A tyrosine on one of the target's helices sat midway along the site, with an exposed strand edge to one side and a leucine-rich helix to the other. The target was a ThuA domain-containing protein from Micrococcales, and the binder was a 65-residue miniprotein. All structures and outcomes here were computed, so stronger and weaker refer to predictions and never to measured affinity.

Target sequence: MTRWLDSNRPLLVSHSSSRAFLTCRPGKKLWGGRWVRGTSMHPEYGPASIAVKSGPIVQGIPNFEVMDERYSYLRTSPCIRVRAHHNYEGQEHPVLWSLERPSAGGRTGRTFYDALGHDAASYESPEHRELLLRAIDWLTAV

Starting binder: QHSGKIFLIELPVPLKGVRVLVEIFPDDEEKLKEVAAIFIELLAEVARRNGDPIDITVRESEVEN

Folding the sequences together gives this model.
């Protein structure tokens, strides 16, 4: 696993994968975030209002609502590009982002992280599915 | 603390020479199956849109941390 994750191959990371990488130093580099024990949390499973940013990958996708766990207070690399967030306790919390990882030889590895996806209900949103389709296109365009 | 499982889903896109690895860590196996099926469907749709062969390899492994 770690040997593959250190490559420049495209990576789509879903939901609790961020927790699996929080104690592994290469994992922070690969997905662009960190679940910080004692700080990162999520409210109880329920309605999540997701604000979609403008710009690459997500242009034109409207804000949407899903039933999910709203991952909050994640520590993020300054190198991520936030594509969507939720608002909680007075601040924006990124939950969908892209990252171009440094690589030897001039090619970058691409990562897209999606903190949503506690269960299948999250993907009943056409907006969430379209966002993921575009993310996969972006990941494969290298 | 979480015992996670990783799905390694590879899209065979030889014309692009790129493979996408999808990593999913749902909390239980029924959710895992449902979410994995959704990502397989999304990957297949992208392959279809691009005119690529649809042949997706799924692997399950435990997290090693």
């Amino acid at each position: 696993m770690t040997r593959w994750l250190d490559s420049n191959r495209p990576l789509l990371v879903s939901h609790s994968s961020s927790r699996a990488f929080l104690t592994c130093r290469p994992g922070k580099k690969l997905w662009g975030g960190r679940w910080v024990r004692g700080t990162s949390m999520h409210p109880e499973y329920g309605p999540a209002s997701i604000a979609v940013k403008s710009g690459p990958i997500v242009q034109g996708i409207p804000n949407f609502e899903v039933m999910d766990e709203r991952y909050s207070y994640l520590r993020t690399s300054p190198c991520i590009r936030v594509r969507a967030h939720h608002n909680y306790e007075g601040q924006e919390h990124p939950v969908l982002w892209s990252l171009e990882r440094p690589s030897a030889g001039g090619r970058t590895g691409r990562t897209f992280y999606d903190a949503l996806g506690h269960d299948a209900a999250s993907y009943e949103s056409p907006e969430h599915r379209e966002l993921l389709l575009r993310a996969i296109d972006w990941l494969t365009a290298v | 603390q979480h015992s996670g499982k990783i799905f390694l889903i590879e899209l065979p896109v030889p014309l692009k020479g790129v493979r996408v690895l999808v990593e999913i860590f749902p909390d239980d196996e029924e959710k895992l199956k449902e979410v994995a099926a959704i990502f397989i469907e999304l990957l297949a749709e992208v392959a279809r849109r691009n005119g690529d062969p649809i042949d997706i390899t799924v692997r399950e492994s435990e997290v090693e941390n």

The binder's second strand paired with the target's backbone from Pro10 to Ser14, while its helix lay across that tyrosine, Tyr123, and the target's Leu132, Leu133 and Ile136. Each candidate was made from the best design so far, the template, and compared with it.

The first candidate was L21Y/I38Y. Binder Leu21, on the pairing strand, had touched target Trp4 and Leu11, and binder Ile38, on the helix, had rested on target Ala120 and Tyr123. The modelled interaction became much weaker. Tyr21 now made backbone hydrogen bonds to target Leu12 and Ser14 instead of Pro10 and Leu12, suggesting that the strand had slipped in register. Tyr38 left Ala120 and reached toward Arg129 and Leu132. Either ring may have been too bulky for the original arrangement.

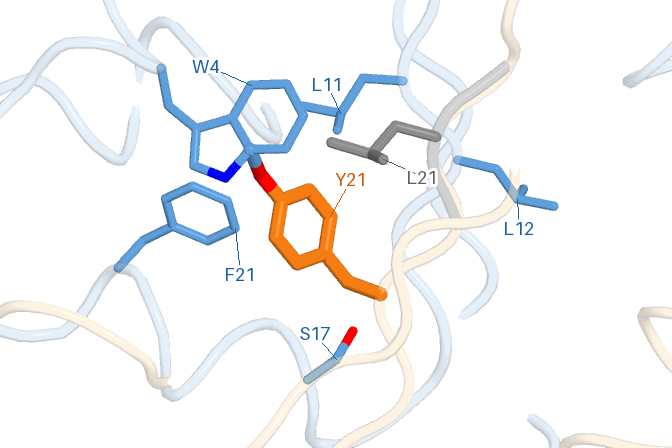
L21Y near target Trp4, Leu11 and Phe21, with the old binder laid onto the new pose, the old side chain gray, the new one orange and target residues blue. Throughout, dashed lines are the polar contacts of just the one model drawn; a bond that most other predictions lack is treated as absent in the text.

L21R/I38L replaced the same two hydrophobic contacts, and the modelled interaction weakened. Leu38 kept the partners of Ile38, but Arg21 retained only target Trp4, losing Leu11 and the backbone pairing. Binder Glu10 also lost its salt bridge to target Arg9. A charge on this greasy stretch of strand seemed the likelier cause.

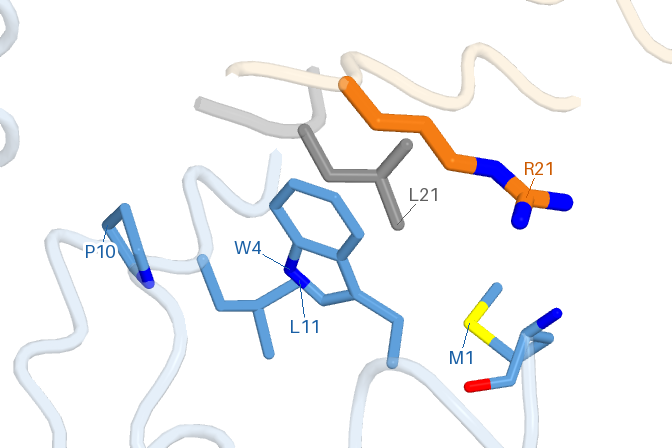
L21R with target Trp4, Pro10 and Leu11.

In L8Y/L21W/I24H/L42E, Leu21 changed again, along with binder Leu42, which had lain against target Leu132 and Leu133. Binder Leu8 had no steady contact, and Ile24 only grazed target Ser14. The result was a weaker modelled interaction. Trp21 shifted register as Tyr21 had, and Glu42 gave up Leu133 while forming a salt bridge with Arg129. His24 reached target His118, and Tyr8 stayed clear. The new contacts apparently could not repay the disturbance to strand and helix.

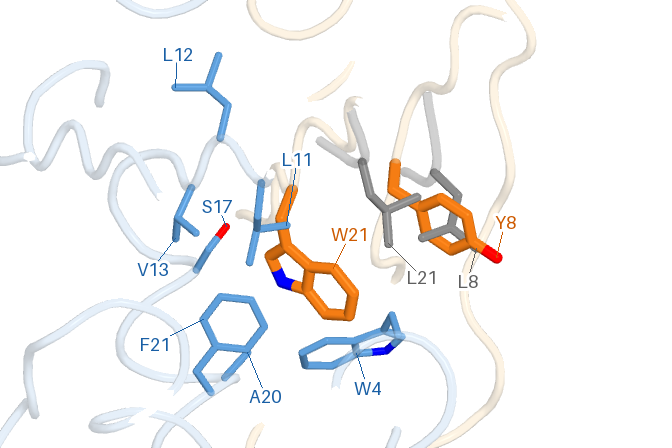
L21W and L8Y with target Trp4, Leu12 and Phe21, the old binder laid onto the new pose.

L42R/V63I altered Leu42 on the target's leucine pair, together with binder Val63, which had touched target Ala20. This candidate's modelled interaction was weaker. Ile63 kept its neighbor, whereas Arg42 lost Leu133 and sat close to the like charge of Arg129. Both charges tried at position 42 had left Leu133, which suggested that this spot suited a nonpolar side chain.

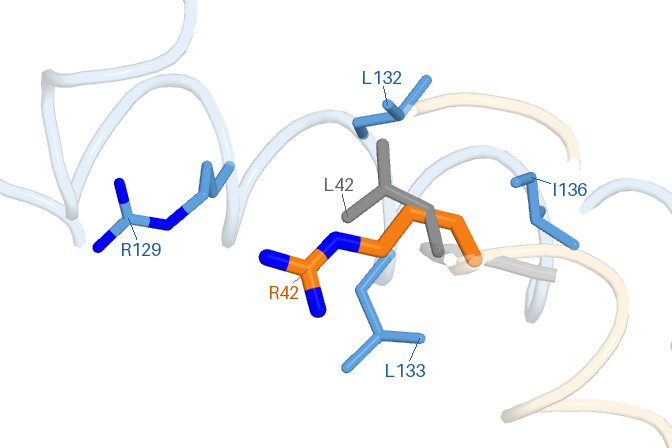
L42R among target Arg129, Leu132, Leu133 and Ile136.

V18A/I38S shortened two binder side chains: Val18, against target Pro10 and Thr140, and Ile38, against Ala120 and Tyr123. The modelled interaction lost strength. Ala18 reached only Thr140 and Ser38 only Tyr123, so less buried nonpolar surface was a reasonable explanation, though the two effects could not be separated.

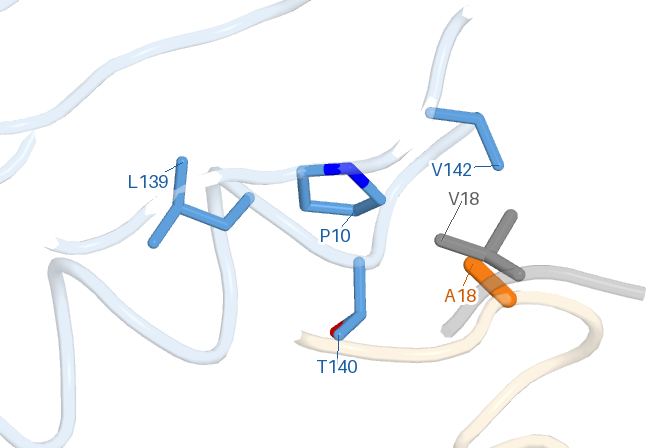
V18A beside target Pro10, Leu139 and Thr140.

Next came L21I/E23A/D27L/V63A. Besides Leu21 and Val63, it replaced binder Asp27, which had no steady partner, and Glu23, which had paired with the target strand and leaned on target Ser17 and Phe21. The modelled interaction was essentially unchanged. Ile21 preserved the contacts of leucine, and Ala23 kept the backbone hydrogen bonds, suggesting that the glutamate side chain was dispensable. Leu27 found target His118, while Ala63 nearly let go of Ala20.

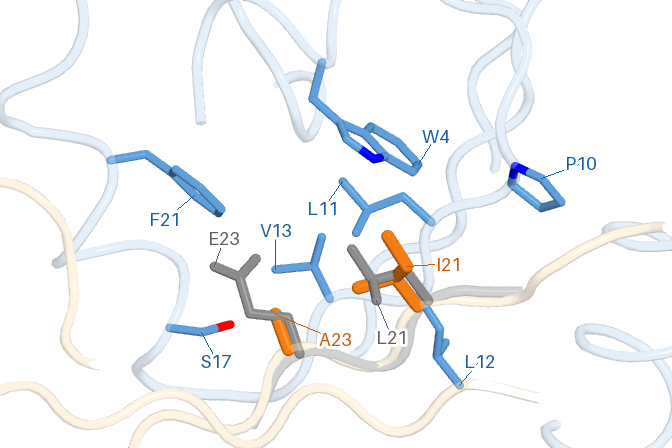
L21I and E23A along target Trp4, Leu11, Leu12 and Ser17.

L21D/F39N/E41Q/V46L involved Leu21 and three residues of the binder's helix. Phe39 had nestled among target Leu12, Ser14, Tyr123 and Leu132; Glu41 had formed a salt bridge with Arg129; and Val46 had touched Leu133, Ile136 and Asp137. The modelled interaction weakened sharply, and the binder could no longer be placed reliably. Putting polar groups into the hydrophobic sites at 21 and 39 was a plausible cause.

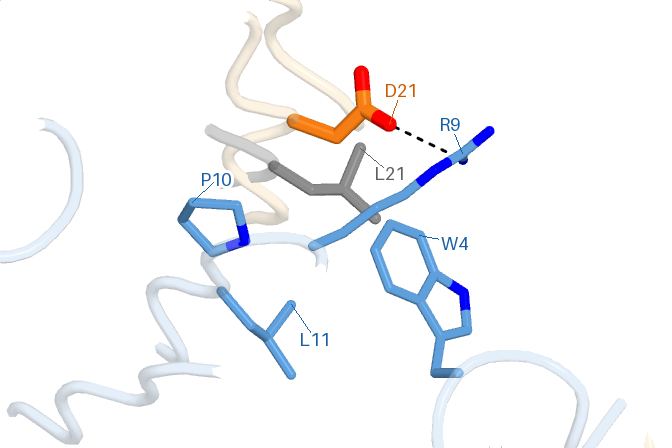
L21D with target Trp4, Arg9 and Leu11.

H2N/E23A combined the replacement of Glu23, beside target Ser17 and Phe21, with that of binder His2, which had touched target Arg19. Little changed in the strength of the modelled interaction. Asn2 made no lasting contact, and Ala23 again held the backbone pairing, so neither original side chain appeared essential.

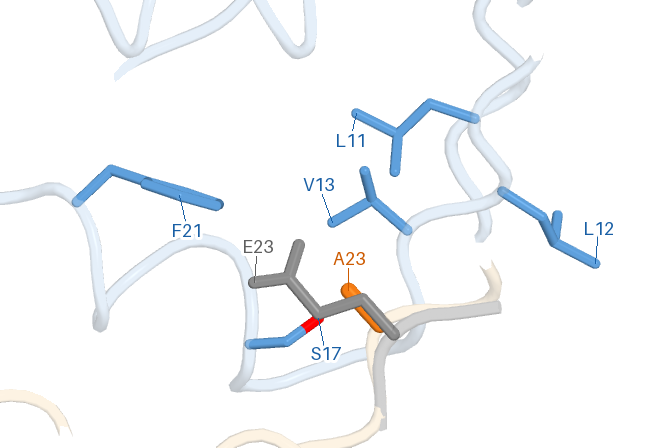
E23A near target Leu12, Ser17 and Phe21.

L8F/F25K/I38S/F39P replaced the noncontacting Leu8, the helix residues Ile38 and Phe39 on target Tyr123, and binder Phe25, which had covered target Ser16, Ser17 and Ala20. A far weaker modelled interaction followed, with no dependable pose. Two aromatic contacts had been removed at once, and proline, which lacks a backbone NH, may also have distorted the helix.

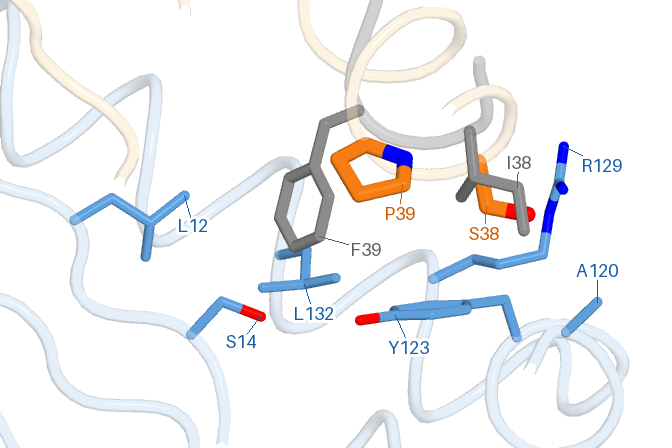
F39P and I38S with target Leu12, Ala120, Tyr123 and Leu132.

In V18L/V20I/F39E/R49E, the binder's Val18 had touched target Pro10 and Thr140, Val20 had touched Leu139, and Phe39 had filled its pocket, while Arg49 only brushed Glu130 and Leu133. The modelled interaction fell off steeply, leaving the pose uncertain. The strand replacements were conservative, so a carboxylate facing target Leu12 and Leu132 was the leading suspect.

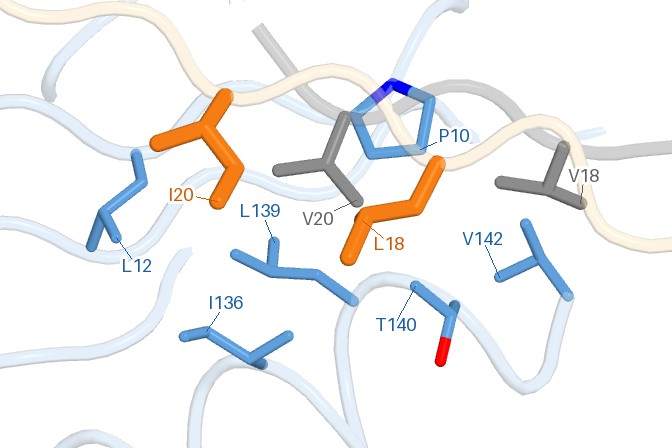
V18L and V20I near target Pro10, Leu139 and Thr140, the variant laid onto the earlier design's pose.

E10S/E41F replaced two binder glutamates, which had formed salt bridges with target Arg9 and Arg129, respectively. The modelled interaction came out weaker. Neither Ser10 nor Phe41 found a steady partner, which suggested that at least one of these peripheral charge pairs had been useful.

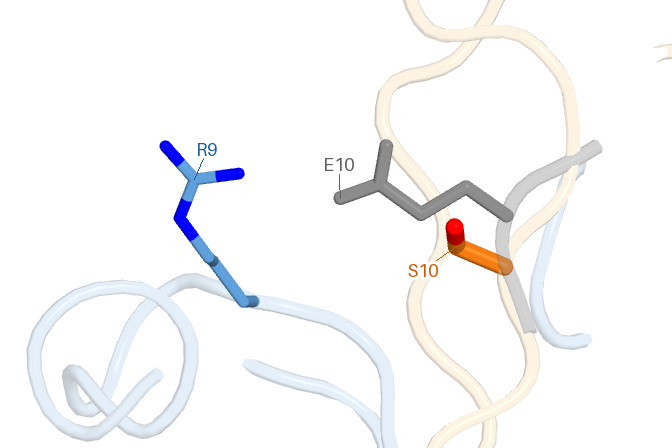
E10S beside target Arg9.

K16Y/R19D/E23T/E34M changed binder Lys16, on target Thr140; binder Arg19, close to the like charge of target Arg9; Glu23, on the pairing strand; and Glu34, which scarcely reached target Ala120. The modelled interaction held about level. Tyr16 lay on Pro10 and Val142, and Met34 had no stable contact. Asp19 took up backbone pairing with Pro10 and Leu12, while Thr23 only touched Ser17, implying another register shift. Relief of charge repulsion may have offset the lost contacts.

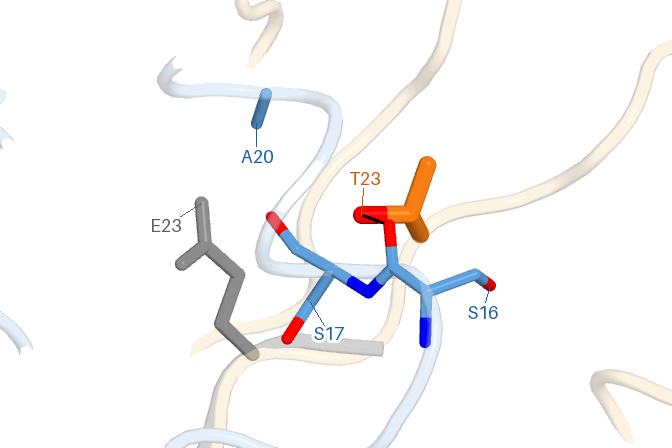
E23T with target Ser16, Ser17 and Ala20, the old binder laid onto the new pose.

I6M/D27S/E41W/E45L replaced binder Ile6, on target Met1; the free Asp27; Glu41, paired with Arg129; and Glu45, on Leu133. Together they weakened the modelled interaction. Met6 moved to target Phe21, Ser27 stayed free and Leu45 kept Leu133, but Trp41 hardly reached Arg129. Although binder Arg49 gained a salt bridge to Asp137, an aromatic at 41 again seemed a poor substitute for glutamate.

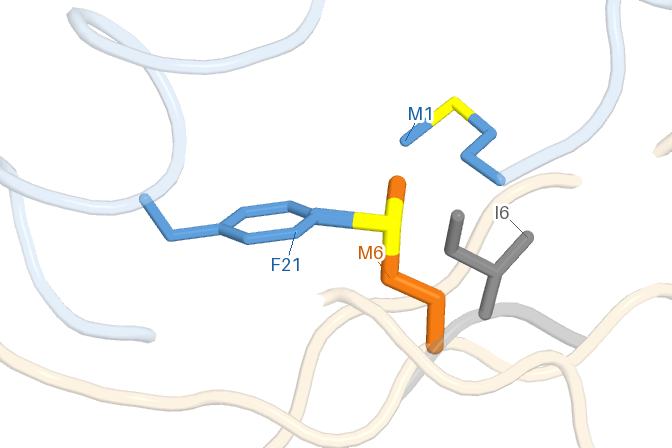
I6M with target Met1 and Phe21.

K16N/F39S changed Lys16 at target Thr140 and Phe39 in the pocket beside Tyr123. Here the modelled interaction grew weaker. Asn16 only skimmed the target, and Ser39 made no steady contact, probably leaving the space between target Leu12 and Leu132 unfilled.

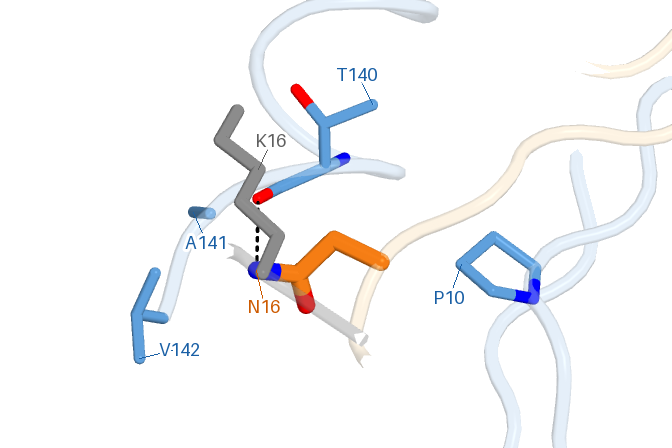
K16N near target Pro10, Thr140 and Val142, the old binder laid onto the new pose.

L21I/I24L/F39W/N65D revisited Leu21, Ile24 at the fringe of target Ser14, and the pocket residue Phe39, adding binder Asn65, which had touched target Cys24. The modelled interaction was weaker than the template's. Trp39 hydrogen-bonded to Tyr123 but lost Ser14, and binder Val35 came off Tyr123. Ile21 kept only target Leu11, while Leu24 and Asp65 had no steady partners. Since L21I had been tolerated in another combination, an oversized indole was a possible explanation.

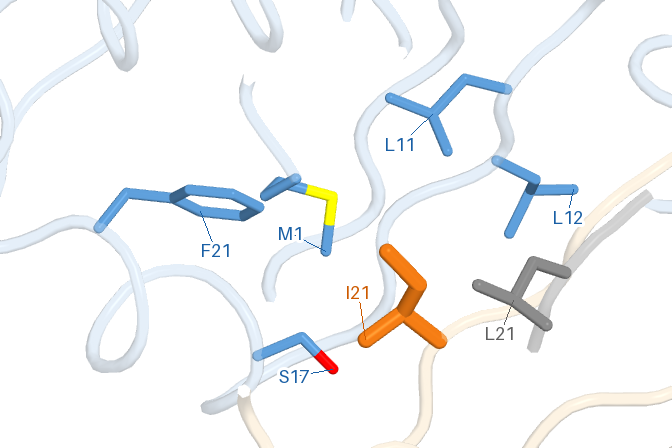
L21I with target Leu11, Leu12 and Phe21, the old binder laid onto the new pose.

K16R/R19T/E23A/F39Y replaced Lys16 on target Thr140, binder Arg19 beside target Arg9, Glu23 by Ser17, and Phe39 in its pocket. The modelled interaction got stronger, and this candidate became the template. Tyr39 retained all the partners of phenylalanine, and Arg16 formed a salt bridge with target Asp137 and a hydrogen bond to Thr140. Thr19 removed the like-charge pairing, and Ala23 kept its backbone bonds to Leu12 and Ser14. E23A had appeared in neutral combinations, so the gain probably lay among the other three replacements.

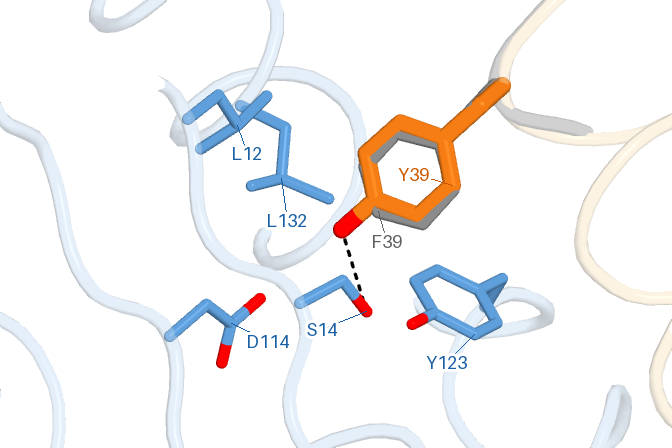
F39Y among target Leu12, Ser14, Tyr123 and Leu132.

On that template, L15E/K31I changed binder Leu15, which had no steady target contact, and Lys31, which had hydrogen-bonded to target His118 and leaned on Asp119. The modelled interaction strengthened, and both replacements were carried forward. Glu15 stayed off the target and Ile31 touched only Asp119, so their own contacts did not explain the gain. Binder Arg16 now reached the backbone of Thr140 and lay against Ala141, hinting that its loop had settled differently.

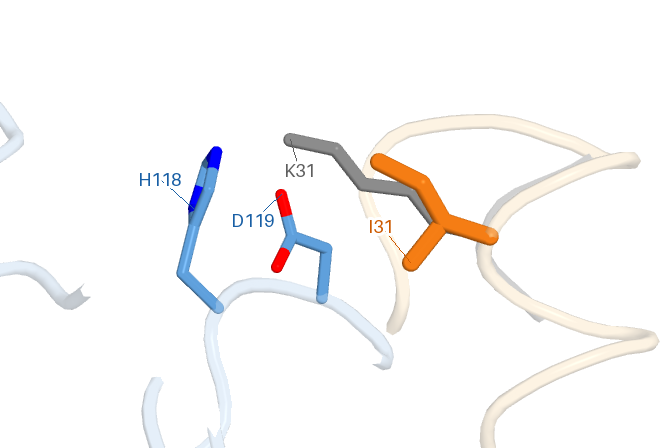
K31I beside target His118 and Asp119.

L11E/V63Q replaced binder Leu11, which had no lasting target contact, and Val63, on target Ala20. The modelled interaction turned weaker. Glu11 remained off the target and Gln63 still touched Ala20, but binder Val13 lost Thr140 and Arg16 lost its newly gained contacts, even as Glu41 paired with Arg129. Binder Leu11 may have been supporting that loop from within the fold.

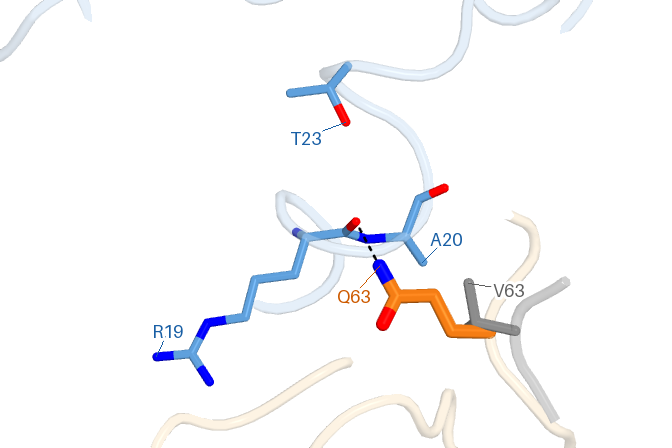
V63Q with target Arg19, Ala20 and Thr23.

The best design overall therefore carried L15E/K16R/R19T/E23A/K31I/F39Y. Its modelled interaction was much stronger than the starting binder's, and its interface was predicted with confidence. In this model, the binder's Tyr39 also hydrogen-bonded to target Ser14 and Tyr123.

Final binder: QHSGKIFLIELPVPERGVTVLVAIFPDDEEILKEVAAIYIELLAEVARRNGDPIDITVRESEVEN

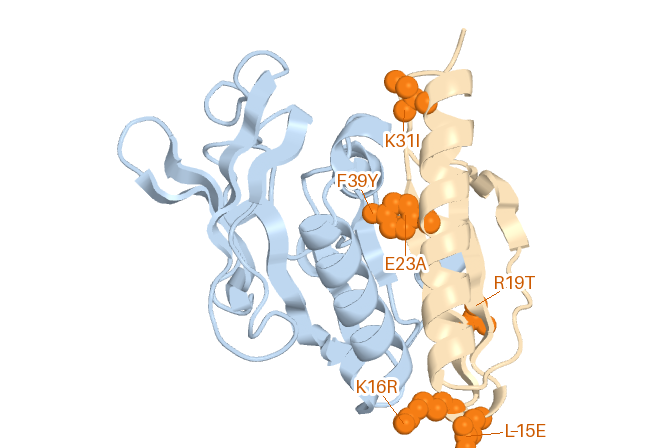
The final complex, with the target pale blue, the binder pale orange and side chains that differ from the start shown as orange spheres.

Taken together, the predictions favored a binder that paired a strand with the target's Pro10 to Ser14 and laid a largely hydrophobic helix face beside it. On the strand, they favored a medium aliphatic residue at binder position 21, against target Trp4, and valines at 18 and 20, near Pro10 and Thr140. Position 23 contributed through its backbone, and alanine sufficed. On the helix, they favored tyrosine or phenylalanine at 39, between target Leu12, Tyr123 and Leu132, flanked by aliphatic residues at 38, 42 and 46. At the rim, the preferred design had arginine at 16, by the target's C-terminal end, an uncharged residue at 19, near Arg9, and its glutamates at 10 and 41 retained.

The predictions disfavored charges or large rings at 21, charges at 42, aromatics at 41, and small, charged or oversized residues or proline at 39. Because every candidate carried several replacements, these preferences were inferred from combinations, most firmly at the repeatedly varied positions 21 and 39.